The surface this nanobody covered on its target, a CARD domain-containing protein from Pseudocrenilabrinae, was a helical face and its adjoining loops, with aromatic and aliphatic side chains lying among acidic and basic ones. All structures and binding outcomes here were computed, and none was measured.

Target sequence: FAGASVAKNHFVDERRSKLIQRVSNITPILDDLLQKDFIDEEVYADIRAHKTSQEKMRNLLSHIVKDGDTSKEAFYQVLRKHQKMLIENLIQNSTK

Starting nanobody: EVQLVESGGGLVQAGGSLRLSCVASGIEDFYEDMAWYRQPPGNERDWVATIVGDFIMYADSVKGRFTVSRDNAKNTLYLQMNSLEPEDTATYYCWDHNRLIWGQGTLVTVSS

The predicted pose of the binder on its target:
Amino acid sequence: FAGASVAKNHFVDERRSKLIQRVSNITPILDDLLQKDFIDEEVYADIRAHKTSQEKMRNLLSHIVKDGDTSKEAFYQVLRKHQKMLIENLIQNSTK
Amino acid sequence: EVQLVESGGGLVQAGGSLRLSCVASGIEDFYEDMAWYRQPPGNERDWVATIVGDFIMYADSVKGRFTVSRDNAKNTLYLQMNSLEPEDTATYYCWDHNRLIWGQGTLVTVSS
């Protein structure tokens, strides 16, 4: 019995800390999200101003999570495109 | 040559149920990352649900009413839609994230 087990959260929520630590080249992800209108120019510039990839990812995730499940799914798709091997690894480990 | 074909759409009364199918043809490998989207008349395409591995994720508007499943032997993705509401009226599409292909869509009309 999982006790307080609830419906599964989105992949982005479940793998937040690993995404922060392991995604190192965030600029293509930001470019794609901007092109798709999931972030605007102000958010894009703000995220790029951070010094480390960890801070960039942390701040990006804060925006994505606030915008709801549609934004999380769009971000997941962009991650899958630009970080395919990492994302596949994180999916495989989660299904076990 | 790879195609996704949705079926199962139709006219249903509010409160009713439908089961949509998305059949993959020209593909021998199981799709790992699949999704359902819908486009209401005159509106943009909205995300409905995603299945990837054991992760199943739903948009807030459909949680508790819609269920995604798949049958690996038939290369088929399903969307079970219960407690349908008029706002669920849309053309429903399946999406293969790995191959970046859309299905042709199947129209669901929910009458009040």
């Amino acid at each position: 019995f999982a006790g307080a087990s609830v419906a599964k959260n989105h992949f982005v929520d479940e793998r937040r800390s690993k995404l922060i630590q392991r995604v190192s080249n965030i600029t293509p992800i930001l470019d794609d999200l901007l092109q798709k209108d999931f972030i605007d120019e102000e958010v894009y510039a703000d995220i790029r101003a951070h010094k480390t990839s960890q801070e960039k990812m942390r701040n990006l995730l804060s925006h994505i999570v606030k915008d709801g499940d549609t934004s999380k799914e769009a971000f997941y798709q962009v991650l899958r495109k630009h970080q395919k091997m990492l994302i596949e690894n994180l999916i495989q480990n989660s299904t076990k | 040559e790879v195609q996704l074909v949705e079926s199962g759409g139709g006219l249903v009364q509010a409160g009713g149920s439908l089961r949509l199918s998305c059949v993959a043809s020209g593909i021998e490998d199981f799709y790992e990352d699949m999704a359902w989207y819908r486009q209401p008349p005159g509106n943009e395409r909205d995300w409905v649900a995603t299945i990837v591995g054991d992760f199943i994720m739903y948009a807030d508007s459909v949680k508790g009413r819609f269920t995604v499943s798949r049958d690996n032997a038939k290369n088929t993705l399903y969307l079970q839609m219960n407690s349908l509401e008029p706002e669920d009226t849309a053309t429903y599409y399946c999406w293969d994230h790995n191959r970046l292909i859309w299905g042709q869509g199947t129209l669901v009309t929910v009458s009040s």

Numbering runs sequentially along each chain and follows no antibody scheme. Each round started from the baseline, the best design up to that point.

## Round 1: F55P

The F55P variant was predicted to associate far less readily than the baseline. In CDR2, F55 had rested against target F11, E14, R15 and S94, and with proline no reliable complex emerged. Proline removes both the aromatic ring and a backbone NH, and either loss may have mattered.

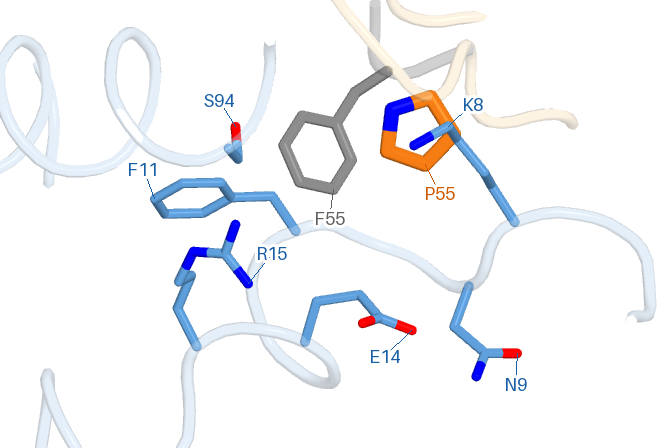
F55P laid onto the earlier pose, with the old side chain gray, the new one orange, and target residues including F11, E14 and S94 blue. In every panel, a dashed line is a polar contact in that particular model; the text counts only contacts that most of the models share.

## Round 2: H97T

H97T made a much stronger predicted binder and became the baseline. In CDR3, histidine had touched target Q77 and R80, whereas threonine touched only Q77. Elsewhere, binder D54 and I56 gained backbone-to-backbone hydrogen bonds with target S5, and the binder's W47 backbone bonded to target T70. The smaller residue may have let the whole nanobody seat differently.

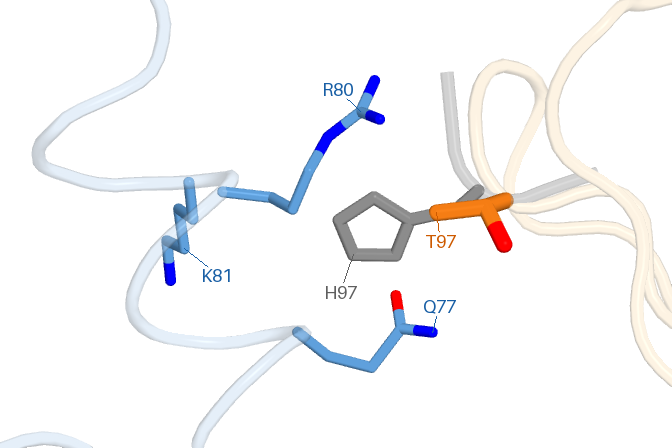
H97T beside target Q77, R80 and K81.

## Round 3: M57L and N98H

The computed effect of M57L with N98H was strongly unfavorable. Binder M57 in CDR2 had nestled among target H10, F11 and Y76, while N98 in CDR3 hydrogen-bonded to target R80. The variant could not be placed with confidence, and the blame could not be divided.

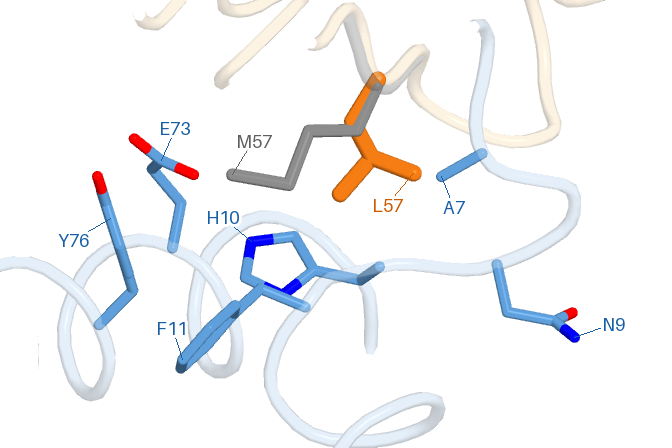
M57L laid onto the earlier pose, near target H10, F11 and Y76.

## Round 4: N98D

Predicted affinity after N98D was essentially unchanged, so asparagine stayed. Its hydrogen bond to target R80 became a salt bridge in the variant, but the cost of desolvating a carboxylate may have offset the attraction.

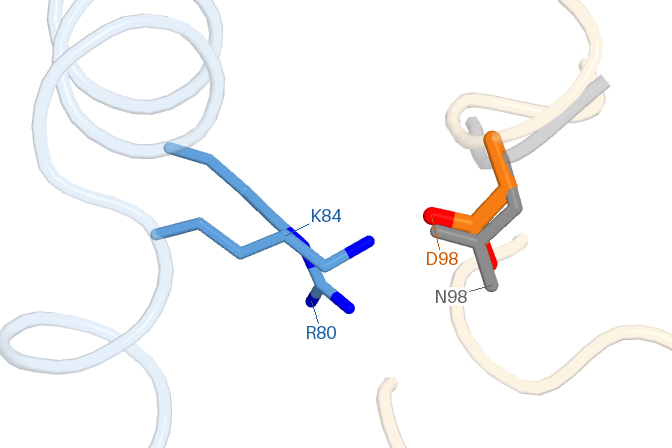
N98D with target R80 and K84.

## Round 5: V52I and F55R

Taken together, V52I and F55R appeared to disfavor modelled binding heavily. In CDR2, V52 had met target I91, and F55 had covered target A7, F11 and S94. No dependable pose remained. A charge probably suited this largely nonpolar patch poorly, although the bulkier isoleucine could also have interfered.

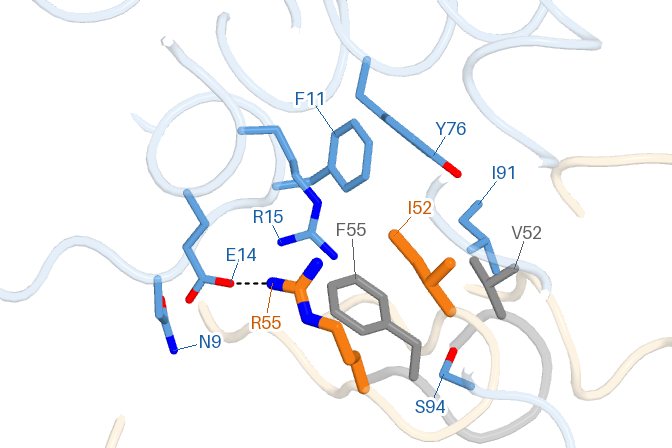
F55R and V52I near target F11, Y76, I91 and S94.

## Round 6: F55Y

The verdict on F55Y was improved predicted binding, and it was carried forward. Tyrosine kept the contacts with target A7, F11 and S94 and added I91, suggesting that the hydroxylated ring covered the patch more fully.

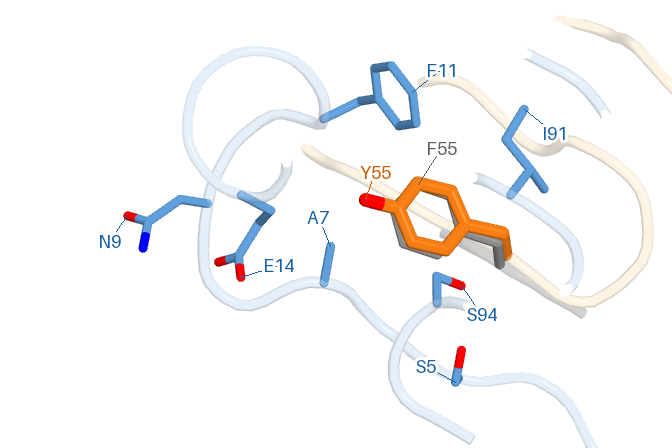
F55Y among target A7, F11, I91 and S94.

## Round 7: I56Q and Y58F

The variant with I56Q and Y58F was predicted to associate less readily. Binder I56 had leaned on target F1 and V6 and paired its backbone with S5 and A7, while glutamine offered only a hydrogen bond to S5. The ring at binder position 58 shifted from target V6 to A7. Disturbed CDR2 backbone pairing seemed the likely cost.

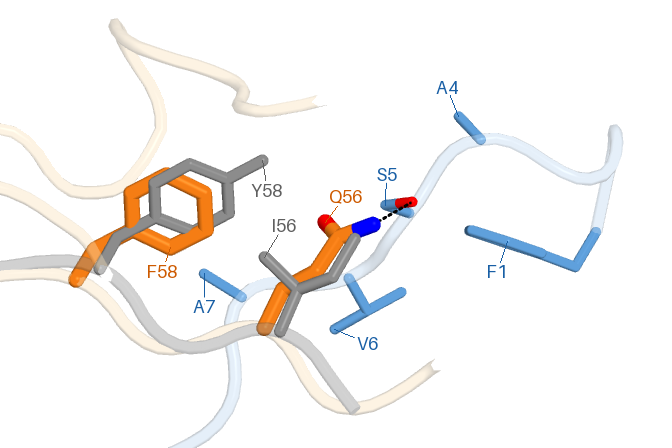
I56Q and Y58F alongside target F1, S5, V6 and A7.

## Round 8: D54I

D54I gave a far weaker predicted binder. Aspartate had touched target G3 and paired its backbone with S5, but isoleucine lay against target S94 and T95 instead. Binder Y55 also lost target I91, and binder I56 lost V6, as though CDR2 had been pulled out of place.

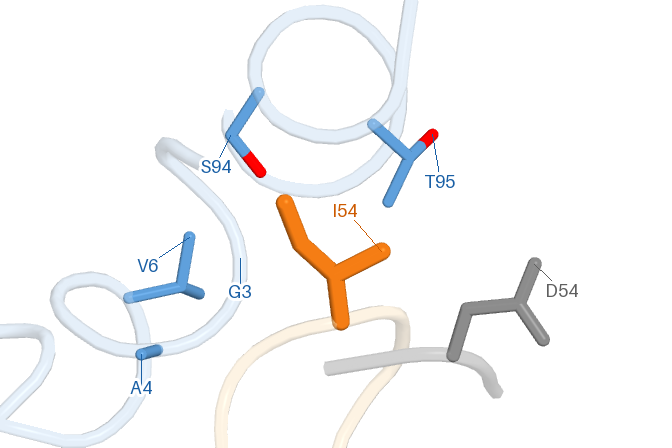
D54I with target G3, V6, S94 and T95.

## Round 9: T50I

The predicted effect of T50I was sharply unfavorable. Binder T50 in CDR2 had hydrogen-bonded to target E73, and the variant found no convincing fit. Isoleucine lacks the hydroxyl and would presumably leave that carboxylate facing hydrocarbon.

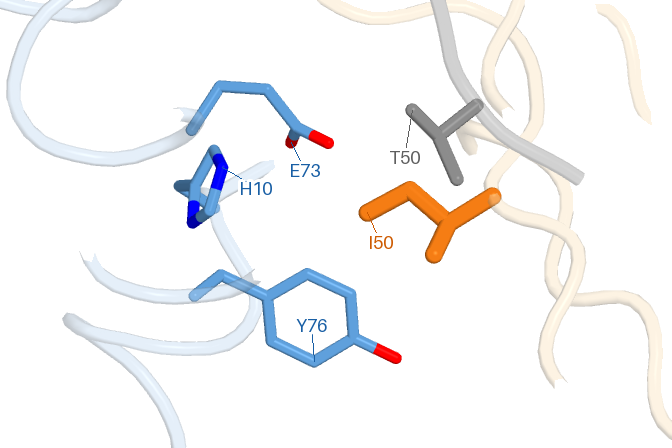
T50I near target H10, E73 and Y76.

## Round 10: Y58F and T97K

Computed affinity after Y58F and T97K was greatly reduced. Phenylalanine preserved the contact with target V6. Lysine, replacing a threonine that only grazed the surface, formed a salt bridge with target E73 but approached target R80, which lost its bond to binder N98. Repulsion was a plausible cause, though the lysine was not tested alone.

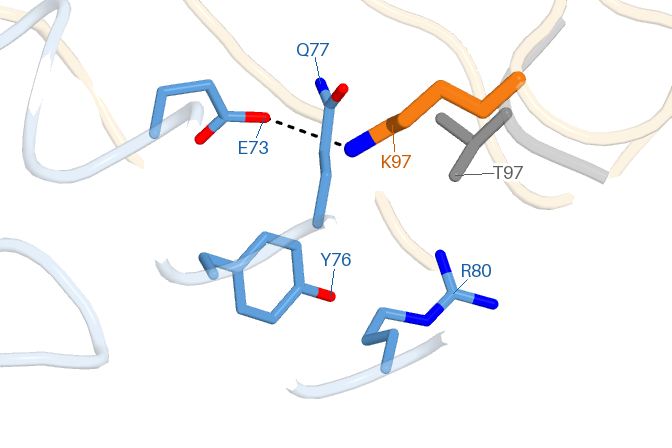
T97K with target E73, Q77 and R80.

## Round 11: D33L and Y55F

As a pair, D33L and Y55F appeared to disfavor predicted binding severely. No trustworthy complex emerged. Leucine removed the CDR1 salt bridge to target R80, while phenylalanine undid the replacement that had reached target I91, so both may have contributed.

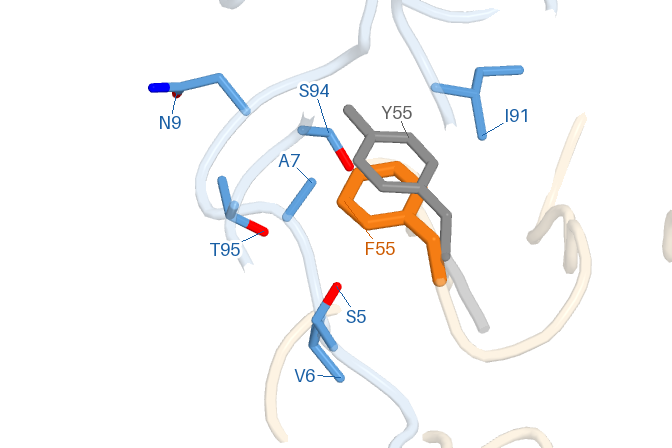
Y55F laid onto the earlier pose, near target A7, I91 and S94.

## Round 12: D33S and N98D

The computed verdict on D33S with N98D was improved binding, and both entered the baseline. Serine gave up the salt bridge to target R80, binder D98 took it over, and binder T97 settled against target Q77. Since N98D had been neutral with D33 present, R80 may have been better served by one nearby carboxylate than by two.

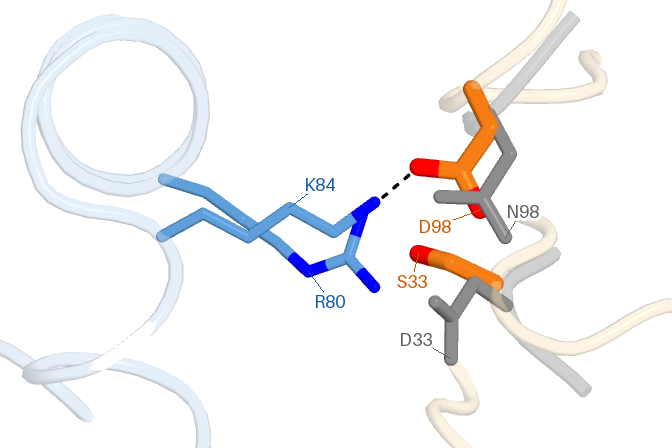
N98D and D33S with target R80 and K84.

## Round 13: I56T

The I56T variant was expected to associate less readily than the baseline. Threonine retained the backbone bonds to target S5 and A7 but lost the contact with V6, which pointed to a separate contribution from isoleucine's hydrophobic side chain.

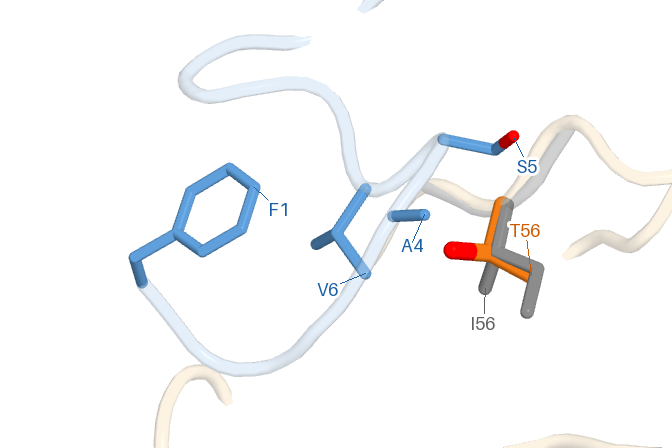
I56T beside target F1, A4, S5 and V6.

## Round 14: I56T and T97Q

I56T with T97Q produced a weaker modelled binder. Glutamine added a bond to the backbone of target Q77 and contact with R80, but binder T56 merely brushed target S5, and binder D54 lost its pairing there. The extra CDR3 contacts apparently could not make up for a loosened CDR2.

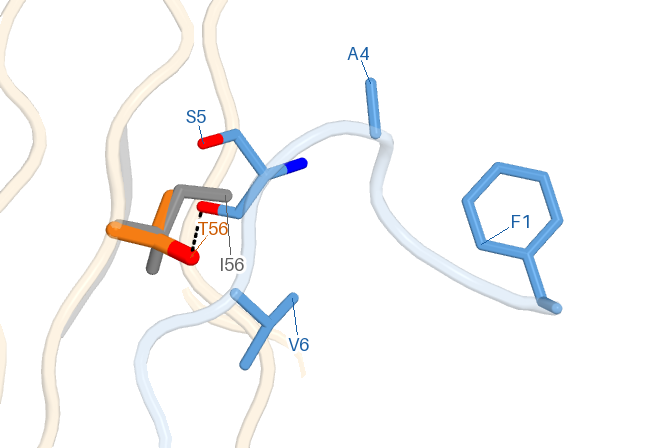
I56T in the double variant, with target F1, A4, S5 and V6.

## Round 15: Y55R and Y58E

The effect of Y55R with Y58E was predicted to be highly unfavorable. Binder Y55 had covered target A7, F11 and I91, and binder Y58 had covered V6. With charges at both sites no credible pose was found, consistent with a need for nonpolar contact here.

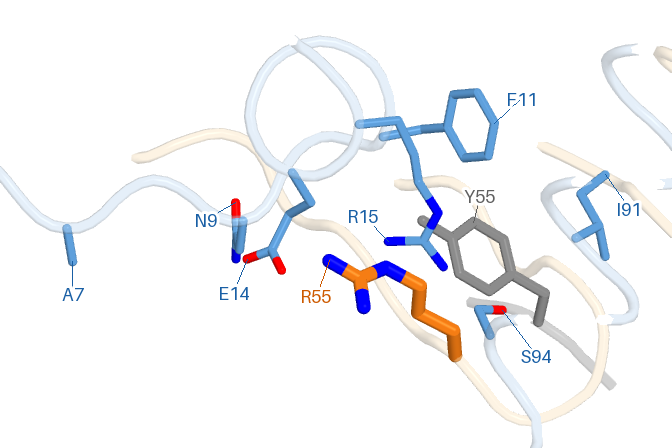
Y55R near target A7, F11, R15 and I91.

## Round 16: D54L and Y55L

Predicted affinity after D54L and Y55L was about the same, and the baseline stood. Binder L54 kept the backbone bond to target S5 and touched G3, while L55 held target A7 and I91 but lost F11. Leucine, unbranched at its beta carbon, may have suited position 54 better than isoleucine did, though the two replacements could also have offset each other.

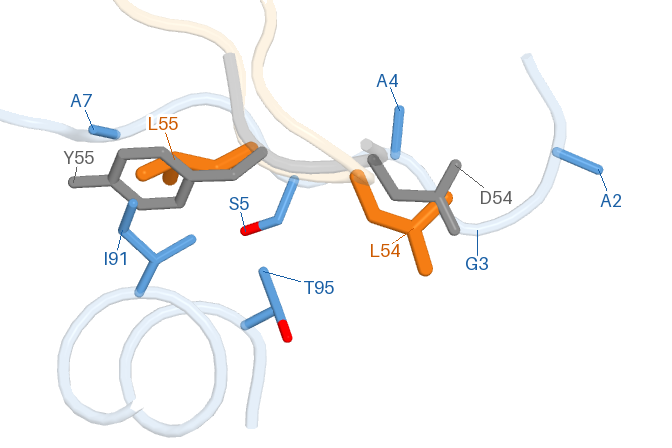
Y55L and D54L with target G3, S5, A7 and I91.

## Round 17: Y31D and L100E

Together, Y31D and L100E appeared to favor computed binding, and both were kept. Neither original residue had a steady target contact. D31 in CDR1 made none either, and E100 in CDR3 only skimmed target K81. Elsewhere, binder S33 and Y37 gained hydrogen bonds to target Y76 and Q77, respectively. Direct contacts explained little, but added negative charge may have complemented the basic patch.

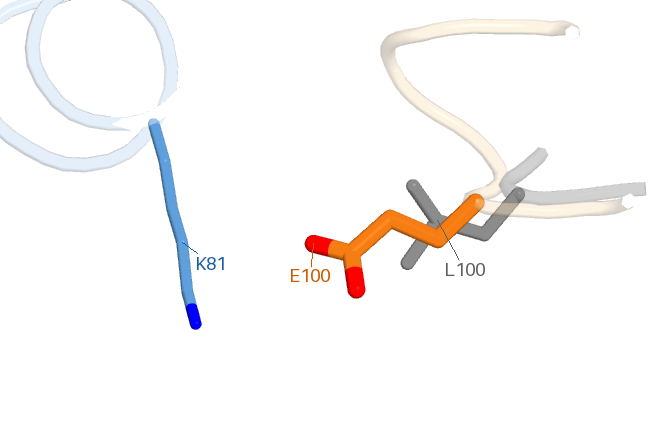
L100E with target K81.

## Round 18: T97S and D98K

The verdict on T97S with D98K was reduced predicted binding. Serine exchanged packing against target Q77 for a hydrogen bond, while lysine abandoned the salt bridges to target R80 and K84. Binder S33, Y37 and W95 also lost hydrogen bonds. The charge reversal was the likelier cause, but was not isolated.

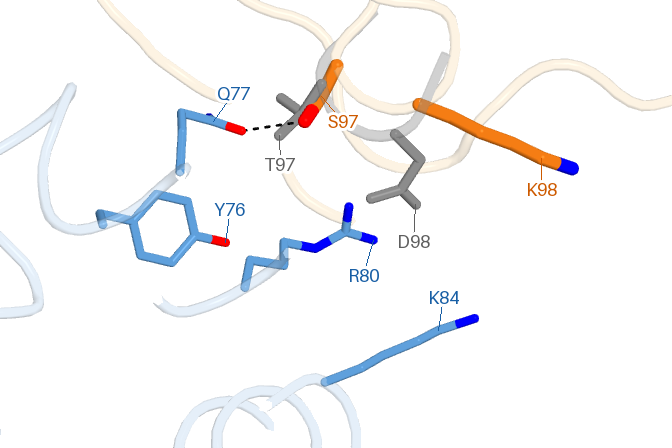
T97S and D98K near target Y76, Q77, R80 and K84.

## Round 19: G53D and D98K

The variant with G53D and D98K was modelled as associating less readily. Position 53 in CDR2 made no lasting contact before or after. Lysine again forfeited target R80 and K84, and although binder E32 bridged to them instead, it also came near target E88, a like charge. That exchange apparently did not compensate.

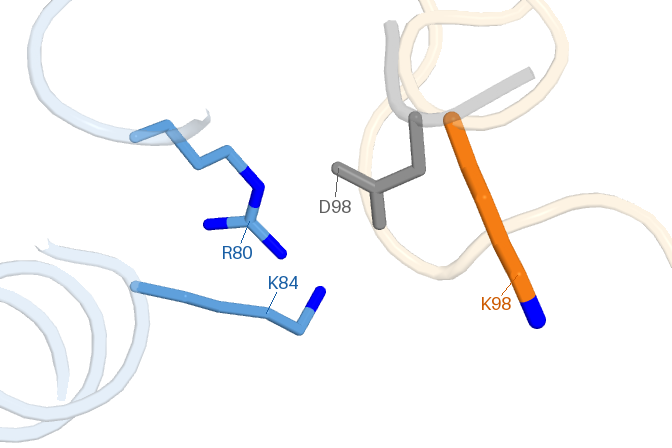
D98K with target R80 and K84.

## The resulting design

The best design came from round 17 and carried Y31D, D33S, F55Y, H97T, N98D and L100E. It was predicted to bind far better than the starting nanobody, with a confidently modelled interface.

Final sequence: EVQLVESGGGLVQAGGSLRLSCVASGIEDFDESMAWYRQPPGNERDWVATIVGDYIMYADSVKGRFTVSRDNAKNTLYLQMNSLEPEDTATYYCWDTDREIWGQGTLVTVSS

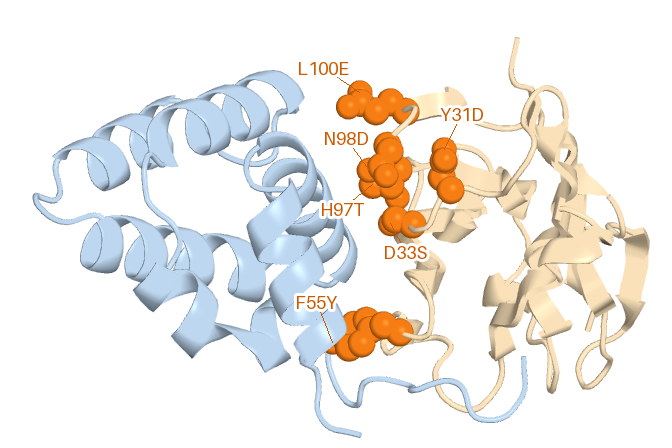
The final complex, with the target pale blue, the binder pale orange and side chains that differ from the start as orange spheres.

The predictions favored a CDR2 whose backbone at positions 54 and 56 paired with target S5 and A7, backed by isoleucine at 56 over target V6 and tyrosine at 55 over target A7, F11 and I91. They also supported keeping the hydroxyl of binder T50 for target E73. Binder W47, M57 and Y58 supplied further packing, though none was varied alone.

Facing target Q77, R80 and K84, the predictions favored small polar residues at binder positions 33 and 97, together with aspartate at 98 and added acidic residues at 31 and 100. They went against proline at 55, isoleucine at 50 or 54, and polar side chains at 56. Variants with arginine at 55 or lysine at 97 or 98 were also predicted to bind worse, although each carried a second replacement.